The target is a cytosolic protein from Hydrogenibacillus.

Target sequence: MRRLETAADVRALLRRFGAIFYTGDPLGEIELMREELRELFQAGLIDRETLRAALEALRRREADLIADRDEER

Starting antibody Fv, numbered sequentially along each chain: VH: QVQLQESGAELVRPGASVKLSCKASGYTITNNYVNWVKQRPGQGLEWIGNILSGDDDINYNQKFKDKATLTVDKSSNTAYIQLSSPTSEDSAVYYCTRDTTKTSYWGQGTTLTVSA VL: DIQLTQSPALMSASPGEKVTMTCSASSSVRVSYWYQQKPRSSPKPWIYLTSNLASGVPARFSGSGSGTSYSLTISSMEAEDAATYYCQQLHRYPSTFGGGTKLELK

The two are predicted to dock like this:
Amino acid sequence: MRRLETAADVRALLRRFGAIFYTGDPLGEIELMREELRELFQAGLIDRETLRAALEALRRREADLIADRDEER
Amino acid sequence: QVQLQESGAELVRPGASVKLSCKASGYTITNNYVNWVKQRPGQGLEWIGNILSGDDDINYNQKFKDKATLTVDKSSNTAYIQLSSPTSEDSAVYYCTRDTTKTSYWGQGTTLTVSA
Amino acid sequence: DIQLTQSPALMSASPGEKVTMTCSASSSVRVSYWYQQKPRSSPKPWIYLTSNLASGVPARFSGSGSGTSYSLTISSMEAEDAATYYCQQLHRYPSTFGGGTKLELK
């Protein structure tokens, strides 16, 4: 992956290490993705720059999903 | 509130491609997975795949990879499943679903009959 | 693919009896949902995240399990509980359903 700009990029990265995540709710999926990323970093499989970029992409996507979820109510 | 309204029953000839629709209301379809599930008469449930179109994330059960194509039209808030080269084995009820952490919304199902 | 095996495939119970059915996975997985389905109706969410009752589900229902072994229990059978119950895992692709347990009123 050349750059981690979107949640889709992060999802692709995580799938290279095994696609283990909750599929029923994209917002809940983001929490699992953050957990996986931190585990990969602790294991030395991704570096700090990659972790930061991935978490930032997830943060932006999470904000969009939260805003959309609030409109349902 | 949240509803998934599927297209009406279809009767098609073998080989004639068919496209079934699932219109979402009460939420934005592009930010949620749409799952498709097949149920043959008197049989259990099979997951076909899902699509999260806002992330360009499409996942297929390998069994259906060459049979089904999942798409979403953002402007109409509608998901589609296209079935190529239907055979009698494709005769089933097709459901679209949206899952959350606390519930699962299901369309009413579309009955597809592939005539001999 | 993670195979979910539901047991028994068919069972019956009299009103007031305790009912327990199981969902066994071929490898460790989180069973995300149990569904109730009656004839000519779409499946309805019944239990989510192993043990939480979906909205409108009577308190006589409960769910439990972890790893490869999950169960749905009805503490006291009611006539309206006659239906087919399916478990589903959403933890690994492809998502899979169990084959179902048909529960009949005796």

Every structure and outcome described here comes from computer prediction, not measurement.

Q: Heavy-chain Asp57 lies against target Arg11 and forms salt bridges with it and target Arg15. Does Asp57Lys give the target a stronger partner than the starting design?

A: No, a weaker one is predicted, and the starting design remains the current lead. No reliable pose emerges, plausibly because the arginines repel lysine.

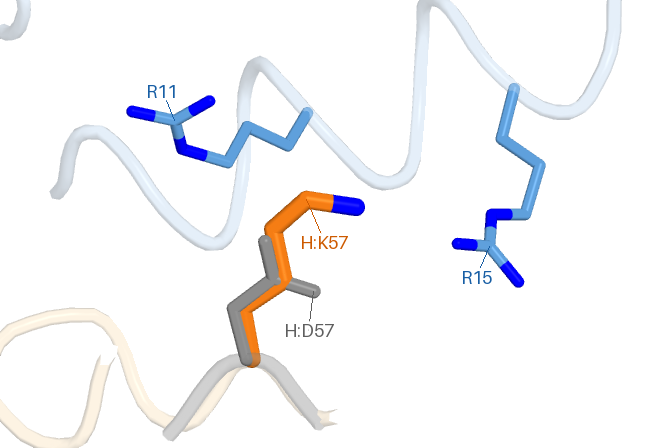
Heavy-chain Asp57Lys beside target Arg11 and Arg15, with the old side chain gray, the new one orange and target residues blue. Dashes in these pictures mark polar contacts in a single prediction; the text follows the consensus of the predictions, so the two can differ.

Q: Heavy-chain Asn32 grazes target Pro26, Asp68, Arg69 and Glu72, while light-chain Tyr93 rests on target Phe21. Is heavy-chain Asn32Lys + light-chain Tyr93Asn likely to hurt the interaction?

A: Yes, it is predicted to hurt badly, and the pair is dropped. The antibody's placement becomes uncertain. Either lost aromatic packing or the added charge could be responsible.

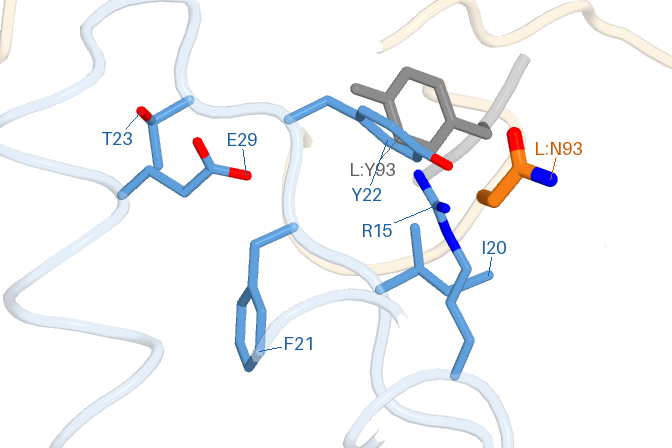
Light-chain Tyr93Asn near target Ile20, Phe21 and Tyr22.

Q: Heavy-chain Gly54 and Thr100 just reach target Arg61 and Asp25, respectively. What does Gly54Asp + Thr100Ser do to binding?

A: It greatly weakens predicted binding, so neither is kept. No dependable pose remains, and the faint original contacts do not explain the loss.

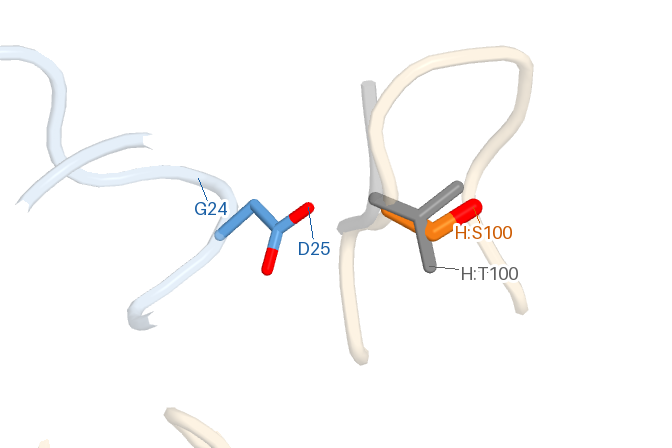
Heavy-chain Thr100Ser, overlaid on the earlier pose, with target Gly24 and Asp25.

Q: Heavy-chain Asp57 pairs its charge with target Arg11 and Arg15. What would you expect Asp57Gln to do to binding strength?

A: Strengthen it, according to the prediction, and this becomes the current lead. Glutamine still lies against target Arg11 and hydrogen-bonds to target Arg15. Target Tyr22 gains packing from heavy-chain Tyr33 and a hydrogen bond from heavy-chain Asn50. Heavy-chain Asp55 meets target Ala8, while light-chain Tyr93 loses its packing against target Phe21. A longer, neutral side chain may let neighboring residues settle better, outweighing the lost salt bridges.

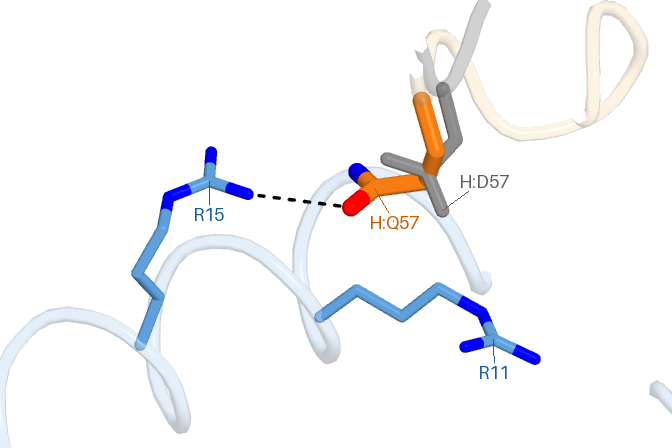
Heavy-chain Asp57Gln with target Arg11 and Arg15.

Q: Heavy-chain Leu52 sits against target Pro26. Does Leu52Phe make a stronger partner than the current lead?

A: No, a much weaker one is predicted, and leucine stays. The complex has no trustworthy arrangement, perhaps because the ring is too bulky for this spot.

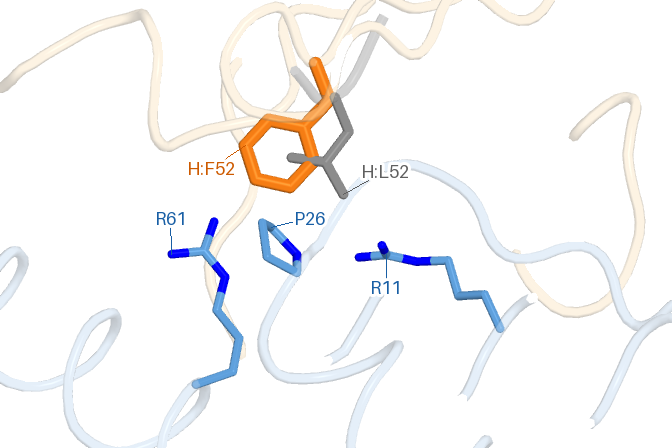
Heavy-chain Leu52Phe with target Arg11, Pro26 and Arg61.

Q: Heavy-chain Asn35 hydrogen-bonds to target Tyr22. Heavy-chain Asp55 contacts target Ala8 and Arg11 and forms salt bridges with target Arg11 and Arg61. Is Asn35Tyr + Asp55Glu likely to harm the interaction?

A: Yes, severe harm is predicted, and both are discarded. The pose is unresolved. Both side chains grow, which may disrupt closely spaced polar contacts even though charge is preserved.

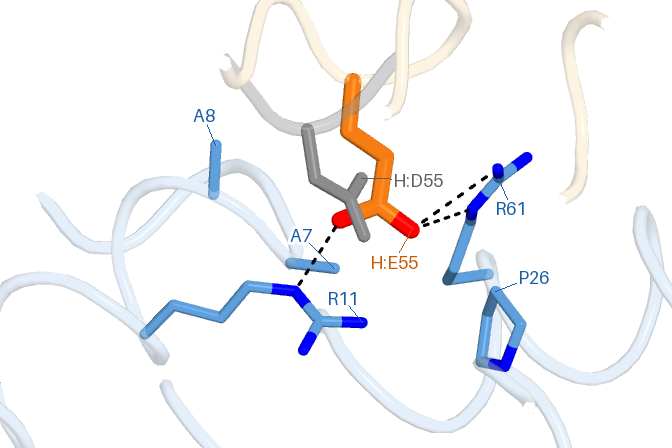
Heavy-chain Asp55Glu near target Ala8, Arg11 and Arg61.

Q: Heavy-chain Thr101 hydrogen-bonds to target Asp25, including through the backbone, and light-chain His91 brushes target Ile20, Phe21 and Tyr22. What does heavy-chain Thr101Arg + light-chain His91Tyr do to binding?

A: It sharply weakens computed binding, and the current lead stands. No clear docking position is found. Lost threonine hydrogen bonding or crowding by either larger residue could explain this.

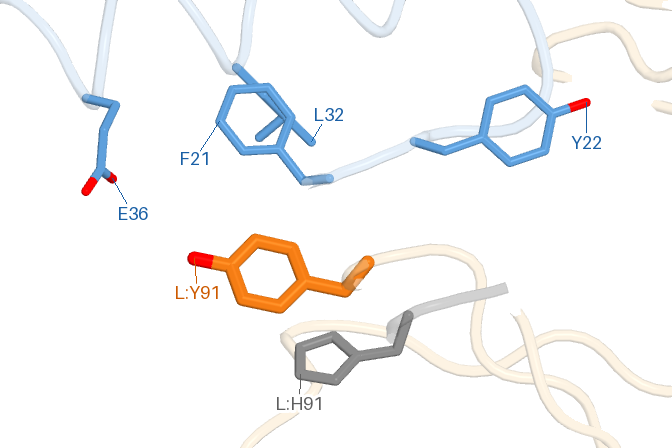
Light-chain His91Tyr with target Phe21, Tyr22, Leu32 and Glu36.

Q: Heavy-chain Tyr27 leans on target Glu72. What would you expect from Tyr27Pro, if anything?

A: Much weaker binding is predicted, so tyrosine stays. The new contacts cannot be placed reliably. Proline removes the aromatic surface and may also distort the loop.

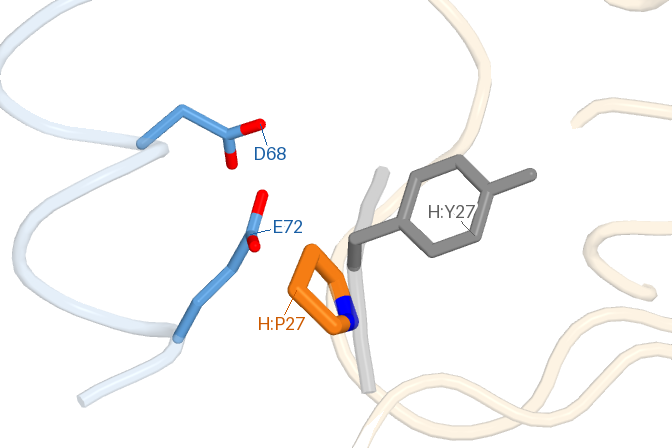
Heavy-chain Tyr27Pro, overlaid on the earlier pose, with target Asp68 and Glu72.

Q: Heavy-chain Thr28 hydrogen-bonds to target Asp68, whereas heavy-chain Val34 has no consistent target contact. Does Thr28Asn + Val34Ala give the target a stronger partner?

A: Yes, a stronger one is predicted, and both join the current lead. Heavy-chain Asn28 only grazes target Asp68, heavy-chain Ala34 makes no lasting contact, and heavy-chain Asn50 loses its hydrogen bond to target Tyr22. These contacts do not explain the gain, and neither replacement can be credited alone.

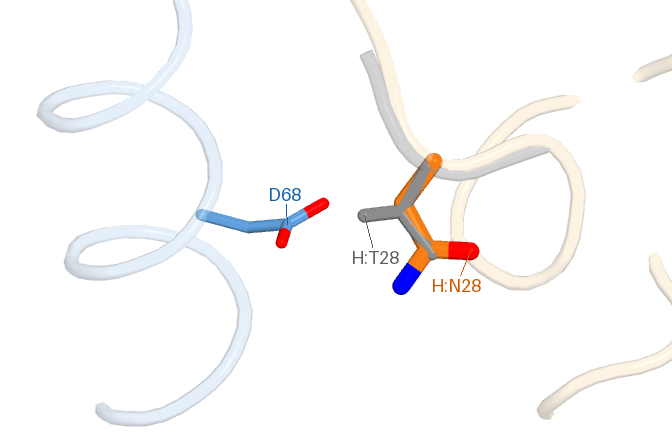
Heavy-chain Thr28Asn with target Asp68.

Q: Heavy-chain Asp99 rests against target Gly24, and light-chain Tyr33 skims target Thr23. Is heavy-chain Asp99Leu + light-chain Tyr33Gln likely to hurt the interaction?

A: Yes, the modelled interaction suffers, and the pair is dropped. The leucine scarcely reaches target Gly24, and the glutamine has no stable contact. Heavy-chain Thr100 and Thr101 gain packing against target Gly24 and Thr23, respectively, and heavy-chain Arg98 no longer sits near the like charge of target Arg69. Apparently these changes do not make up for the original side chains.

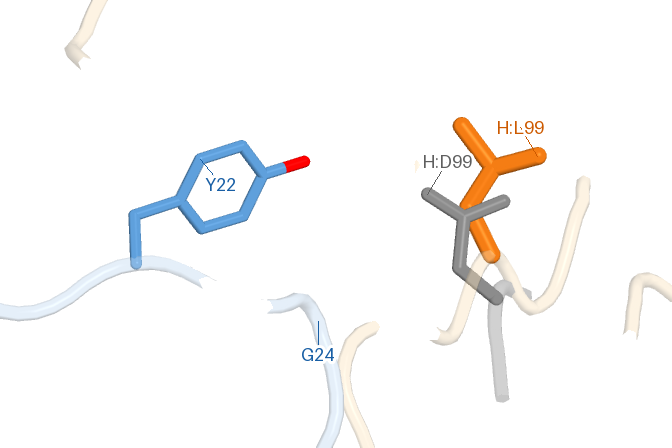
Heavy-chain Asp99Leu with target Tyr22 and Gly24.

Q: Heavy-chain Thr100 has no persistent target contact in the current lead, and light-chain His91 lightly touches target Tyr22. What does heavy-chain Thr100Pro + light-chain His91Gly do to binding?

A: It greatly strengthens predicted binding, and both are carried forward. The proline only brushes target Thr23, Gly24 and Asp25, and the glycine grazes target Tyr22. However, target Tyr22 regains its hydrogen bond with heavy-chain Asn50 and gains packing from heavy-chain Asp99. Target Arg69 now meets heavy-chain Thr101 and is clear of heavy-chain Arg98. Hydrogen bonds from heavy-chain Tyr33 to target Arg11 and heavy-chain Asn35 to target Tyr22 disappear. Proline may stiffen its loop while glycine frees space, but the trial cannot separate their effects.

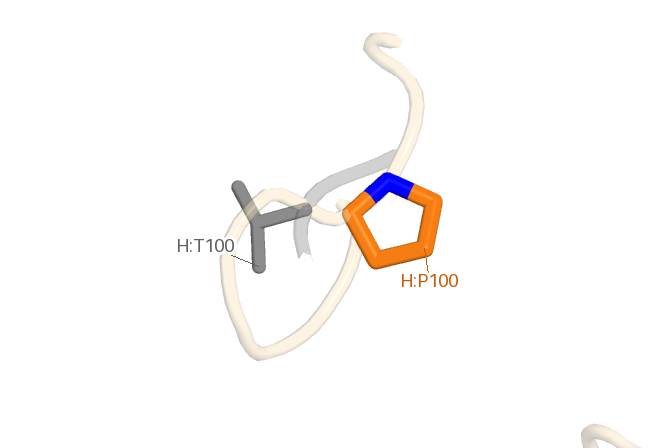
Heavy-chain Thr100Pro, with no target residue close enough to draw.

Q: Heavy-chain Leu52 contacts target Pro26, and heavy-chain Arg98 forms a salt bridge with target Glu72. What would you expect Leu52Ile + Arg98Leu to do to binding strength?

A: Weaken it greatly, the prediction says, so neither is kept. The antibody docks differently, with the isoleucine against target Phe41 and the new leucine lacking any steady contact. Losing the salt bridge or altering the branching beside target Pro26 may undermine the earlier pose.

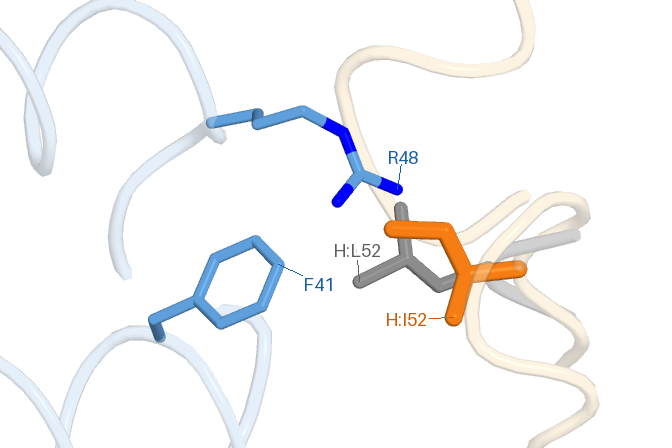
Heavy-chain Leu52Ile with target Phe41 and Arg48, the old binder overlaid on the new pose.

Q: Heavy-chain Arg98 pairs with target Glu72. Does Arg98Lys make a stronger partner than the current lead?

A: No, a weaker one is predicted, and arginine stays. Lysine makes no consistent target contact, although heavy-chain Asn35 recovers its hydrogen bond to target Tyr22. The salt bridge seems to need arginine's reach and broad charged tip.

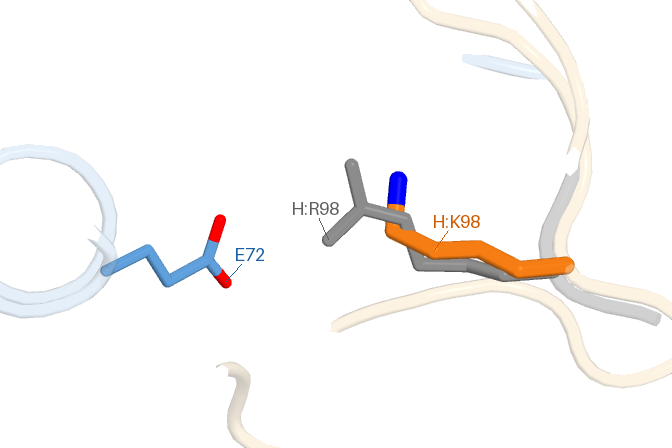
Heavy-chain Arg98Lys with target Glu72.

Q: Heavy-chain Tyr33 nestles among target Tyr22, Gly24, Pro26 and Glu29, hydrogen-bonding to the glutamate. Heavy-chain Asp99 contacts target Tyr22 and Gly24, hydrogen-bonding to the former. Is Tyr33Trp + Asp99Ser likely to damage the interaction?

A: Yes, heavy damage is predicted, and the current lead is unchanged. No convincing pose appears. Tryptophan is bulkier and lacks tyrosine's hydroxyl, while serine is shorter than aspartate, so either could spoil the fit.

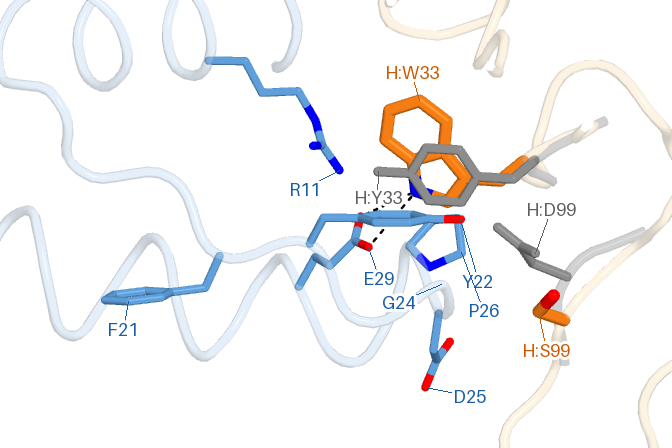
Heavy-chain Tyr33Trp + Asp99Ser near target Tyr22, Gly24, Pro26 and Glu29.

Q: Heavy-chain Gln57 lies along target Arg11 and hydrogen-bonds to target Arg15, while heavy-chain Thr101 contacts target Asp25 and Arg69. What does Gln57Glu + Thr101Ser do to binding?

A: It weakens predicted binding by a wide margin, and both are discarded. Glutamate forms salt bridges with target Arg11 and Arg15, and heavy-chain Asn35 gains a hydrogen bond to target Tyr22. Serine keeps its packing with target Asp25 but loses target Arg69. Threonine's missing methyl may matter, or heavy-chain position 57 may prefer a neutral residue, as Asp57Gln suggests.

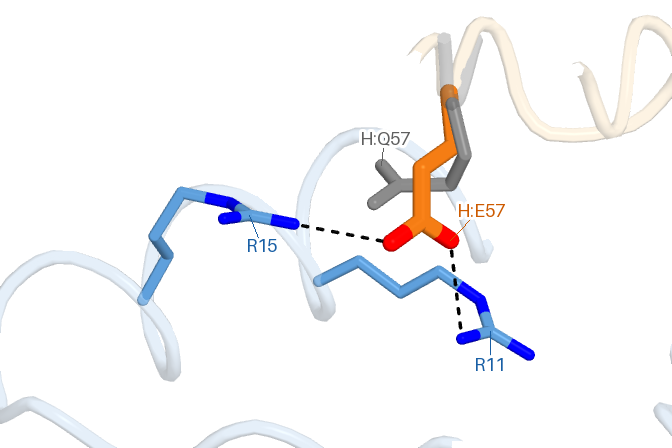
Heavy-chain Gln57Glu with target Arg11 and Arg15.

The best design carries heavy-chain Thr28Asn + Val34Ala + Asp57Gln + Thr100Pro and light-chain His91Gly, and is predicted to bind far better than the start, in a confidently modelled pose.

Its sequence: VH: QVQLQESGAELVRPGASVKLSCKASGYNITNNYANWVKQRPGQGLEWIGNILSGDDQINYNQKFKDKATLTVDKSSNTAYIQLSSPTSEDSAVYYCTRDPTKTSYWGQGTTLTVSA VL: DIQLTQSPALMSASPGEKVTMTCSASSSVRVSYWYQQKPRSSPKPWIYLTSNLASGVPARFSGSGSGTSYSLTISSMEAEDAATYYCQQLGRYPSTFGGGTKLELK

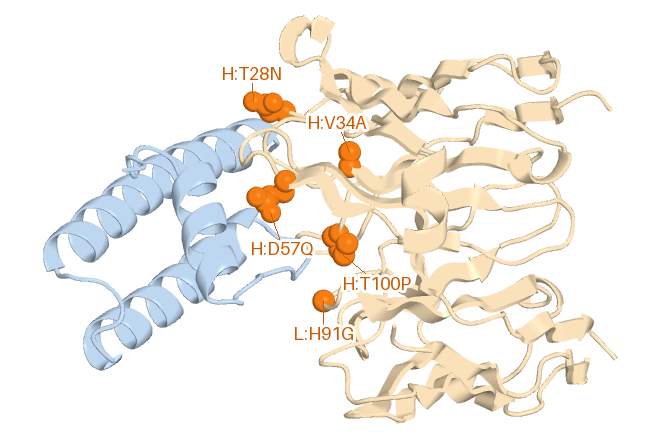
The whole final complex, with the target pale blue, the binder pale orange and side chains that differ from the start as orange spheres.

The predictions favor a close fit around the target loop from Ile20 to Asp25 and the adjoining Pro26. Heavy-chain Tyr33 supplies a ring there and a hydrogen bond to target Glu29, while polar heavy-chain Asn50 and Asp99 hydrogen-bond to target Tyr22. Heavy-chain Leu52 and Thr101 and light-chain Leu90 and Tyr93 add packing.

On the target's helices, they favor acidic heavy-chain Asp55 between target Arg11 and Arg61, but neutral heavy-chain Gln57 beside target Arg15. Heavy-chain Asn31 offers an amide to target Arg61 and Asp68, and target Glu72 suits aromatic heavy-chain Tyr27 and long, basic heavy-chain Arg98. Heavy-chain Pro100 with light-chain Gly91, and heavy-chain Asn28 with Ala34, are supported only as pairs.

In the heavy chain, the predictions argue against lysine at 57 or 98, phenylalanine at 52 and proline at 27. Paired trials also suggest caution with bulkier residues around target Tyr22, and show that extra salt bridges need not improve predicted binding.